# Mutations in a minibinder for a Streptomyces carrier domain protein

The target was a carrier domain-containing protein from Streptomyces, and the binder was a helical miniprotein of 67 residues.

Target sequence: MTPPQSLDDDAGDIMATQLAQAWHMTFGTPPDESSNFYEAGGQSIDAARMASAAAQSLPQVEDLDAHLMTSLLNEERWADVVRSGREFIAQSPRDPDLGTAG

Starting binder: PRRERARRVAEVLERVARRVIRRAKAAGDPDYLEEVFLLYYYFFGSHGFSAEEAAEDFRRFVRKIAA

A model of the two together, with the target as the first chain:
Amino acid sequence: MTPPQSLDDDAGDIMATQLAQAWHMTFGTPPDESSNFYEAGGQSIDAARMASAAAQSLPQVEDLDAHLMTSLLNEERWADVVRSGREFIAQSPRDPDLGTAG
Amino acid sequence: PRRERARRVAEVLERVARRVIRRAKAAGDPDYLEEVFLLYYYFFGSHGFSAEEAAEDFRRFVRKIAA
């Protein structure tokens, strides 16, 4: 309960930073608000790799990699991918045992 | 619990794979099953499952879409 509460509060920022870094590594340029995954040349395996890389920094957020992979493939703009990821993190239990039963 | 985790991963992959296939067909790309196989291989692997387990679920998916 007490330790890494600040990490949970900043989880959305960590996700966005890590996913942007993965995007940069994959496509050779950082994303901007209007970047589209397919227009950048992305394939489904790129989405899986990028989502997995970003989610490794937040193992306490269950299913984050699945969410980010799906969002990269579905959302038209980078800004929407990031917003969707932040909403997912905000709604997700930080610890499945603590988040469901206490 | 390992079997339940595999089912959840498979459910995500089936949804994503169907989208990949739909997009590939609209673009006239005939090689979509290779892309889907690589997706199964990578994503199951990232969740700690073997290449053999990924291939088994991939074949199950292919049978589903062939029906």
């Amino acid at each position: 309960m007490t330790p890494p509460q600040s990490l949970d509060d900043d989880a959305g920022d960590i996700m966005a930073t890590q996913l942007a870094q993965a995007w940069h590594m994959t496509f050779g340029t950082p994303p901007d608000e209007s970047s589209n995954f397919y227009e950048a040349g992305g394939q489904s395996i790129d989405a899986a790799r990028m989502a997995s890389a970003a989610a490794q920094s937040l193992p306490q957020v269950e299913d984050l990699d699945a969410h980010l992979m799906t969002s990269l493939l579905n959302e038209e703009r980078w800004a929407d991918v990031v917003r969707s990821g932040r909403e997912f993190i905000a709604q997700s239990p930080r610890d499945p045992d603590l988040g469901t039963a206490g | 619990p390992r079997r339940e985790r595999a089912r959840r991963v498979a459910e995500v992959l089936e949804r994503v794979a169907r989208r990949v296939i739909r997009r590939a067909k609209a673009a006239g790309d005939p090689d979509y099953l290779e892309e889907v196989f690589l997706l199964y291989y990578y994503f199951f692997g990232s969740h700690g499952f073997s290449a053999e387990e990924a291939a088994e679920d991939f074949r199950r998916f292919v049978r589903k879409i062939a029906a």

The site was largely helical, combining nonpolar target residues such as Ile45, Ala48, Ala66 and Met69 with polar ones such as Ser44, Asp65 and Asn74. The binder met it with helices 1 and 2. All structures and binding effects came from computational models rather than measurements. Each variant was built on, and compared with, the best design so far, called the working design.

## Leu38Ile

Leu38, in binder helix 2, only grazed target Ile45. Its mutation to isoleucine was predicted to be detrimental to binding. Ile38 packed against Ile45, so the contacts did not explain the decline; its β-branched side chain may have suited the helix less well.

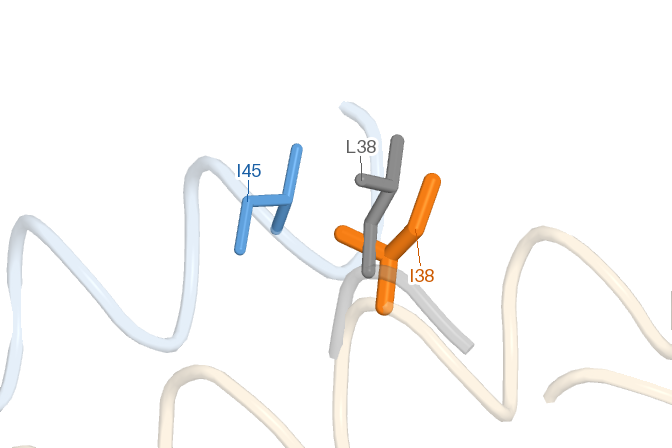
Leu38Ile beside target Ile45, with the old side chain gray, the new one orange and target residues blue. In every panel, a dashed line is a polar contact in that particular model; some don't hold up in repeat predictions, and the text doesn't count them.

## Val16Ala

Val16, in helix 1, lightly touched target Met69, Thr70 and Leu73. Val16Ala was predicted to bind far more loosely than the working design. No reliable binding pose emerged, suggesting that valine's bulk supported the interface or the binder's own fold.

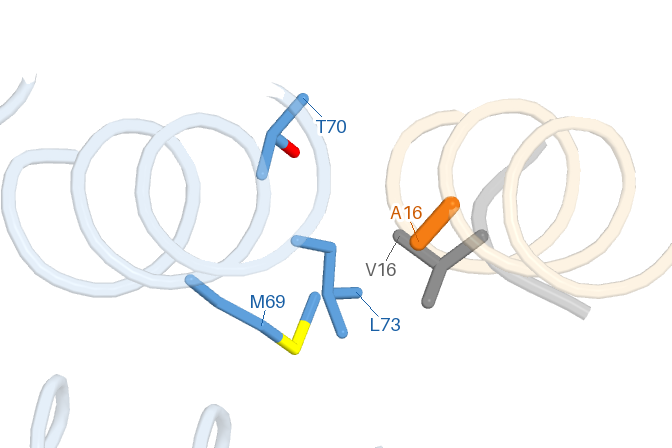
Val16Ala with target Met69, Thr70 and Leu73.

## Arg8Lys

Arg8, in helix 1, formed a salt bridge with target Glu62. The Arg8Lys variant and the working design were predicted to bind about equally. Lysine paired with both Glu62 and Asp63, and either positive side chain apparently suited this acidic patch.

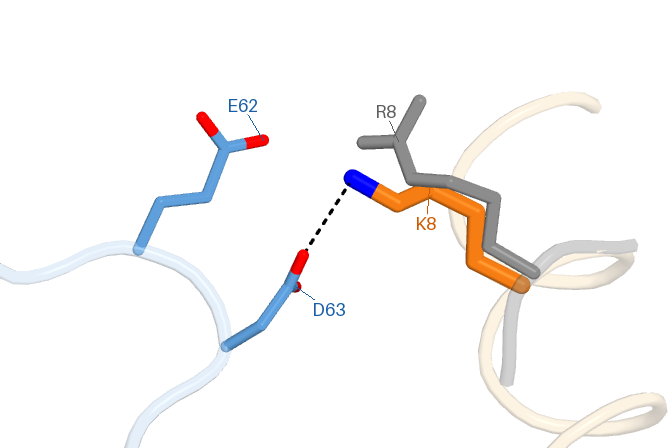
Arg8Lys with target Glu62 and Asp63.

## Phe43Leu

Phe43, in helix 2, rested against target Asp65, Ala66 and Met69. Phe43Leu was expected to weaken the complex greatly. The variant could not be placed confidently on the target, perhaps because leucine covered too little of the surface beneath the ring.

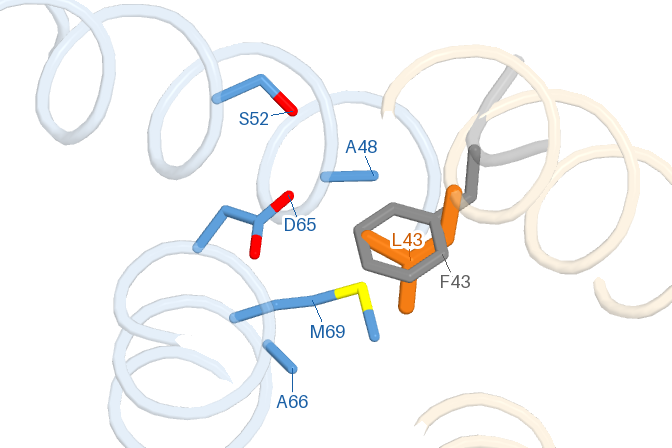
Phe43Leu with target Ala48, Ser52, Asp65, Ala66 and Met69.

## His47Arg

His47, in helix 2, hydrogen-bonded to target Asp65. With arginine here, predicted affinity sank far below that of the working design. No dependable pose remained. Although arginine can pair with aspartate, it may have been too long for this spacing.

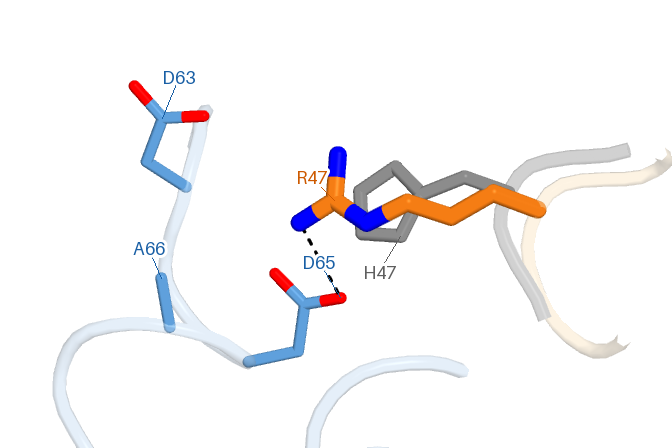
His47Arg with target Asp63, Asp65 and Ala66.

## Ser46Phe

Ser46, in helix 2, made only marginal contact with target Ser52. Ser46Phe sharply weakened modelled binding. The variant's placement was uncertain, plausibly because a bulky ring crowded a space that had accommodated serine.

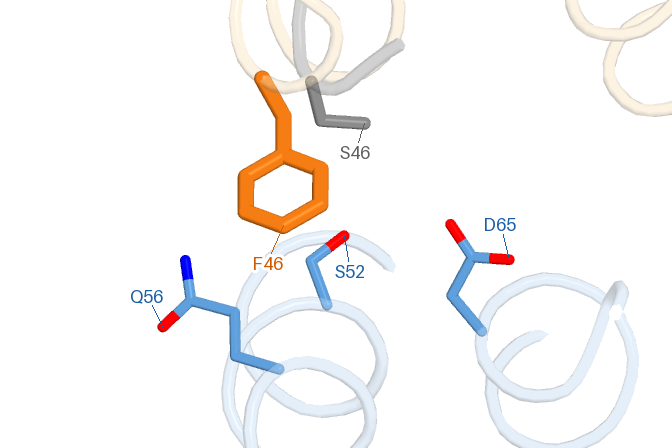
Ser46Phe with target Ser52, Gln56 and Asp65.

## Leu38Met

Leu38, at the edge of target Ile45, was next changed to methionine. This mutation was predicted to be neutral for binding. Met38 packed on Ile45, as isoleucine had, so closer contact there brought no evident reward. Like leucine, methionine lacks a β-branch and fits helices well, which may explain its tolerance.

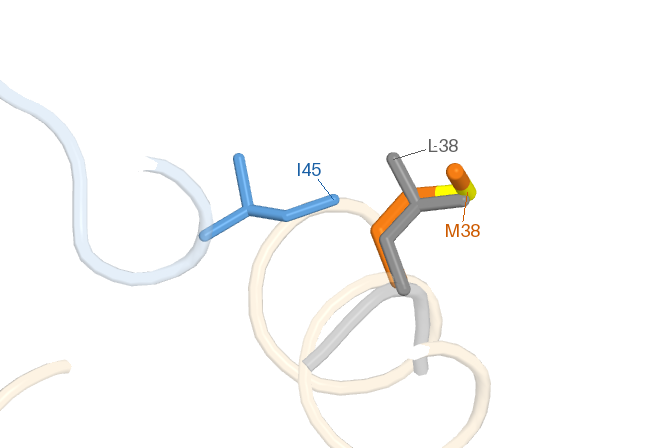
Leu38Met beside target Ile45.

## Tyr42Phe

Tyr42, in helix 2, lay against target Ile45, Ala48 and Arg49. Tyr42Phe was predicted to bind more tightly, and it became the working design. Phe42 kept those contacts and added Ser52. Removing a hydroxyl that had no hydrogen-bond partner on the target may have let the ring sit more snugly.

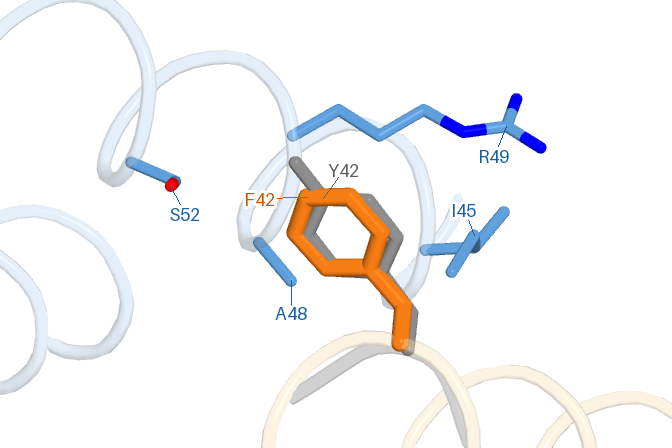
Tyr42Phe with target Ile45, Ala48, Arg49 and Ser52.

## Ile21Val

Ile21, in helix 1, had no persistent contact with the target. Predicted binding was about the same for Ile21Val, which was not retained. Val21 also stayed clear of the target. Elsewhere, binder Val16 packed on target Leu73 and binder Arg19 hydrogen-bonded to that residue's backbone, without apparent benefit.

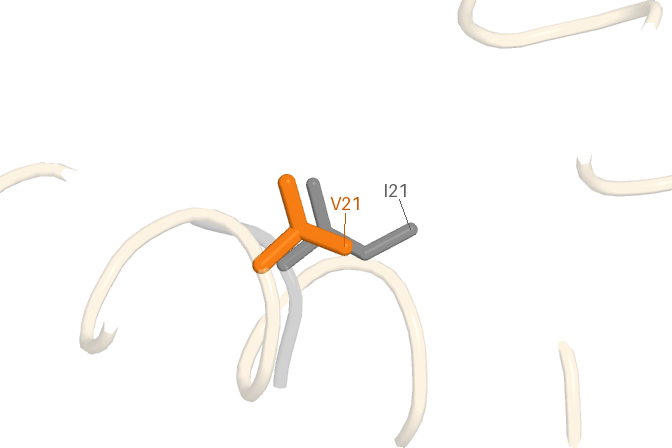
Ile21Val, with no target residue near enough to draw.

## Glu35Leu

Glu35, in helix 2, packed against target Ser44 and hydrogen-bonded to both its side chain and backbone. Glu35Leu was expected to destabilize the complex severely. No convincing pose was found, consistent with leucine's inability to accept those hydrogen bonds.

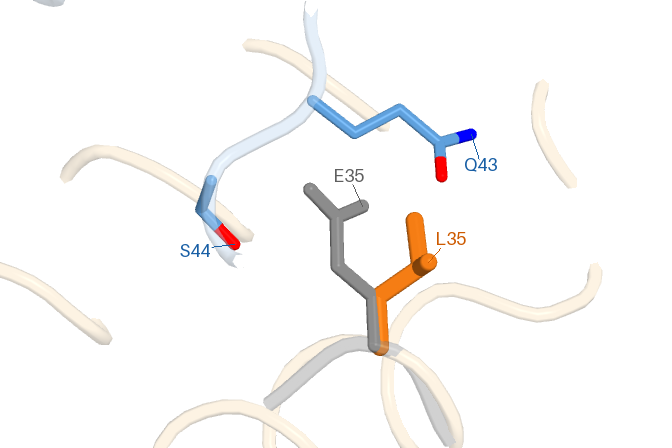
Glu35Leu, laid onto the earlier design's pose, with target Gln43 and Ser44.

## Val12Leu, Phe42Trp and Phe43Asn

This variant combined Val12Leu in helix 1 with Phe42Trp and Phe43Asn in helix 2. Val12 had touched target Ala66, while the neighboring rings had covered the surface from Ile45 to Ser52 and around Asp65, Ala66 and Met69. Computed affinity fell far below that of the working design, and the pose became unreliable. Crowding at positions 12 or 42, or lost aromatic packing at 43, could have contributed, but the effects could not be separated.

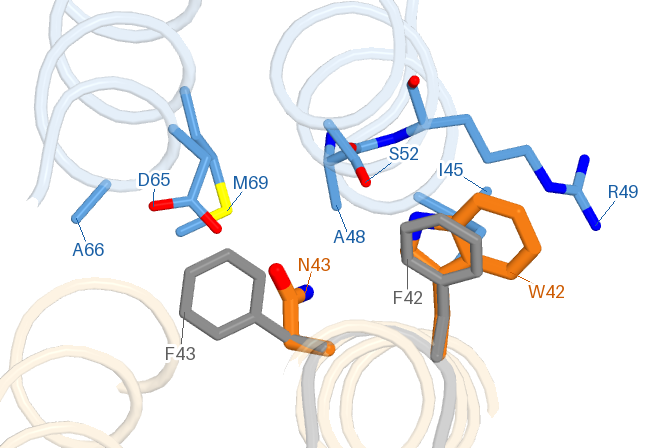
Phe42Trp and Phe43Asn, laid onto the earlier design's pose, with target Ile45, Ala48, Arg49, Ser52, Asp65, Ala66 and Met69.

## Phe42Leu

Phe42 spanned target Ile45, Ala48, Arg49 and Ser52. Replacing it with leucine greatly weakened predicted binding and left no well-defined pose. Hydrophobicity alone seemed insufficient, as leucine lacks the flat face and reach of tyrosine or phenylalanine.

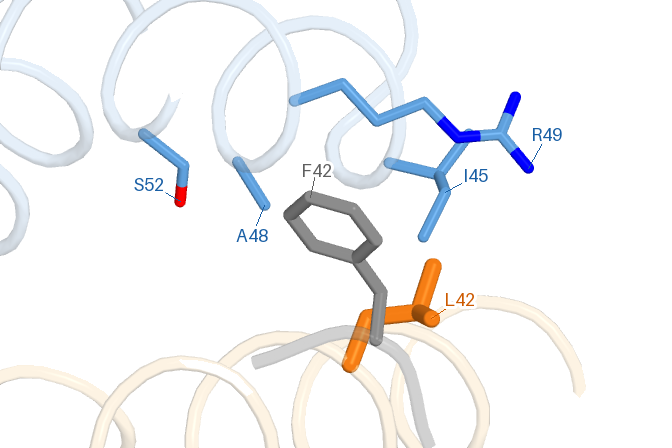
Phe42Leu with target Ile45, Ala48, Arg49 and Ser52.

## Glu35Ala

Glu35, the hydrogen-bond partner of target Ser44, was shortened to alanine. The mutation was predicted to be highly detrimental, again leaving the pose unresolved. Since both small and large nonpolar replacements fared badly, the missing carboxylate was the likely cause.

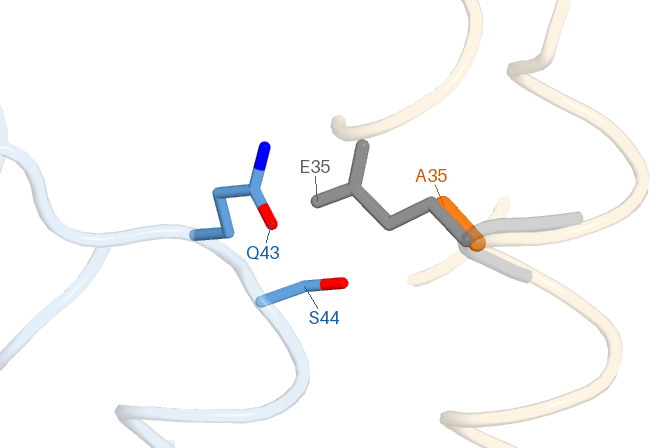
Glu35Ala, laid onto the earlier design's pose, with target Gln43 and Ser44.

## Ala17Ser

Ala17, in helix 1, made no steady contact with the target. Ala17Ser was expected to tighten binding and was carried forward alongside Phe42. Ser17 made no steady contact either, so the interface offered no explanation for the gain.

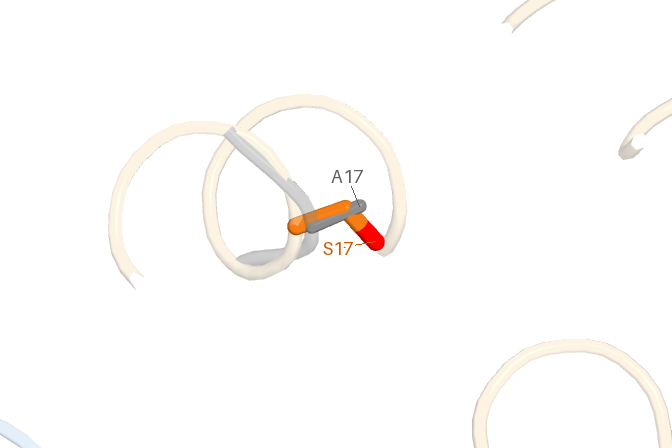
Ala17Ser, with no target residue within drawing range.

## Ala55Glu

Ala55, in helix 3, lay outside the interface. The Ala55Glu variant was predicted to bind much like the working design and was not adopted. Glu55 also remained off the interface, where its charge presumably mattered little.

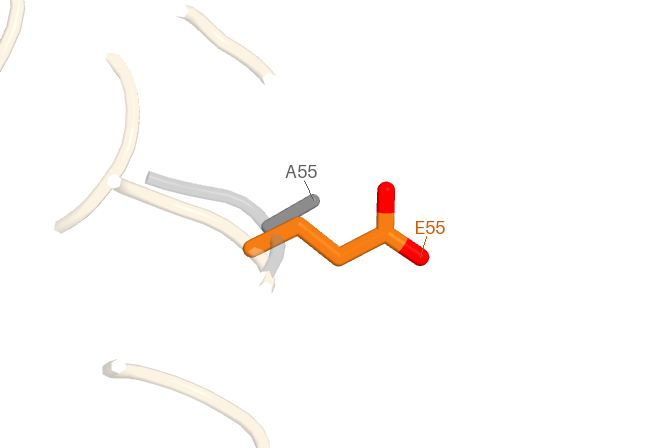
Ala55Glu, with no target residue close enough to show.

## Arg19Leu, Phe43Trp and Ala55Glu

Arg19Leu in helix 1 was combined with Phe43Trp and Ala55Glu. Arg19 had packed against and hydrogen-bonded to target Asn74, Phe43 had covered Asp65, Ala66 and Met69, and Ala55 had no steady partner. Together, the mutations were expected to strengthen the complex, and the variant became the working design.

Leu19 packed on target Leu73 in place of the Asn74 contacts. Trp43 kept the phenylalanine's partners and also reached Ala48, while binder Val16 settled against Met69. Glu55 still made no steady contact and had been neutral alone. Broader nonpolar packing therefore seemed the likely explanation, although neither Leu19 nor Trp43 could be credited individually.

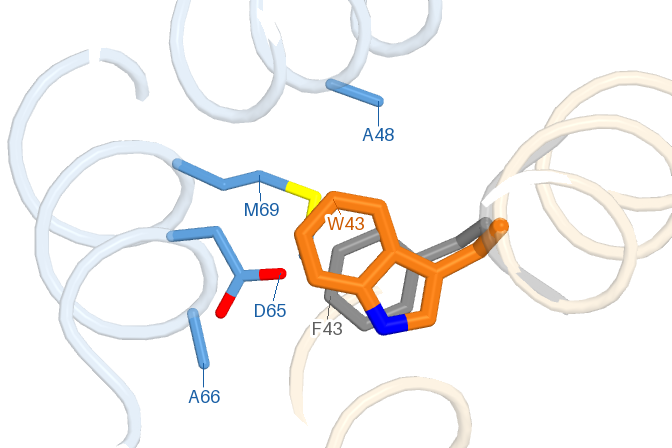
Phe43Trp with target Ala48, Asp65, Ala66 and Met69.

## The resulting design

The best design overall carried Ala17Ser, Arg19Leu, Tyr42Phe, Phe43Trp and Ala55Glu. It was predicted to bind far better than the starting binder, with a confidently modelled interface.

Final binder: PRRERARRVAEVLERVSRLVIRRAKAAGDPDYLEEVFLLYYFWFGSHGFSAEEAEEDFRRFVRKIAA

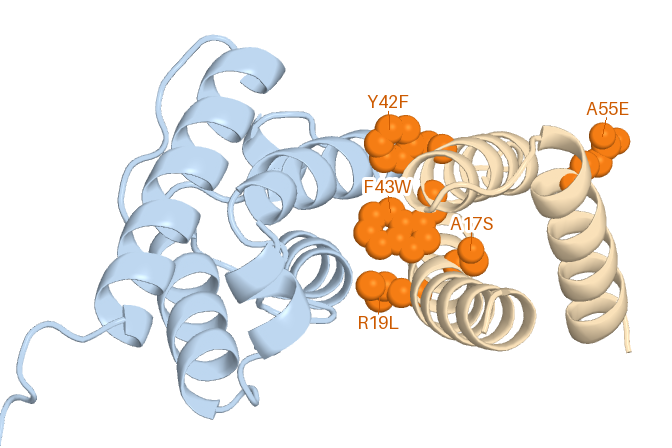
The final complex, with the target pale blue, the binder pale orange and side chains that differ from the start as orange spheres.

## What the target wanted from a binder

The predictions favored adjacent aromatic residues on binder helix 2: phenylalanine at 42, over target Ile45, Ala48, Arg49 and Ser52, and phenylalanine or tryptophan at 43, over Asp65, Ala66 and Met69. They also favored polar anchors on either side, with binder Glu35 engaging target Ser44 and binder His47 engaging target Asp65.

On helix 1, the preferred design placed Val12, Val16 and Leu19 against target Ala66, Met69 and Leu73, respectively. Binder Arg23 and Leu39 packed on target Tyr38 and Ser44 but were never varied. Serine was favored at binder position 17 for reasons that remained unclear.

The predictions argued strongly against leucine at binder positions 42 or 43, nonpolar residues at 35, arginine at 47, a bulky ring at 46 and alanine at 16. Isoleucine at 38 carried a smaller penalty.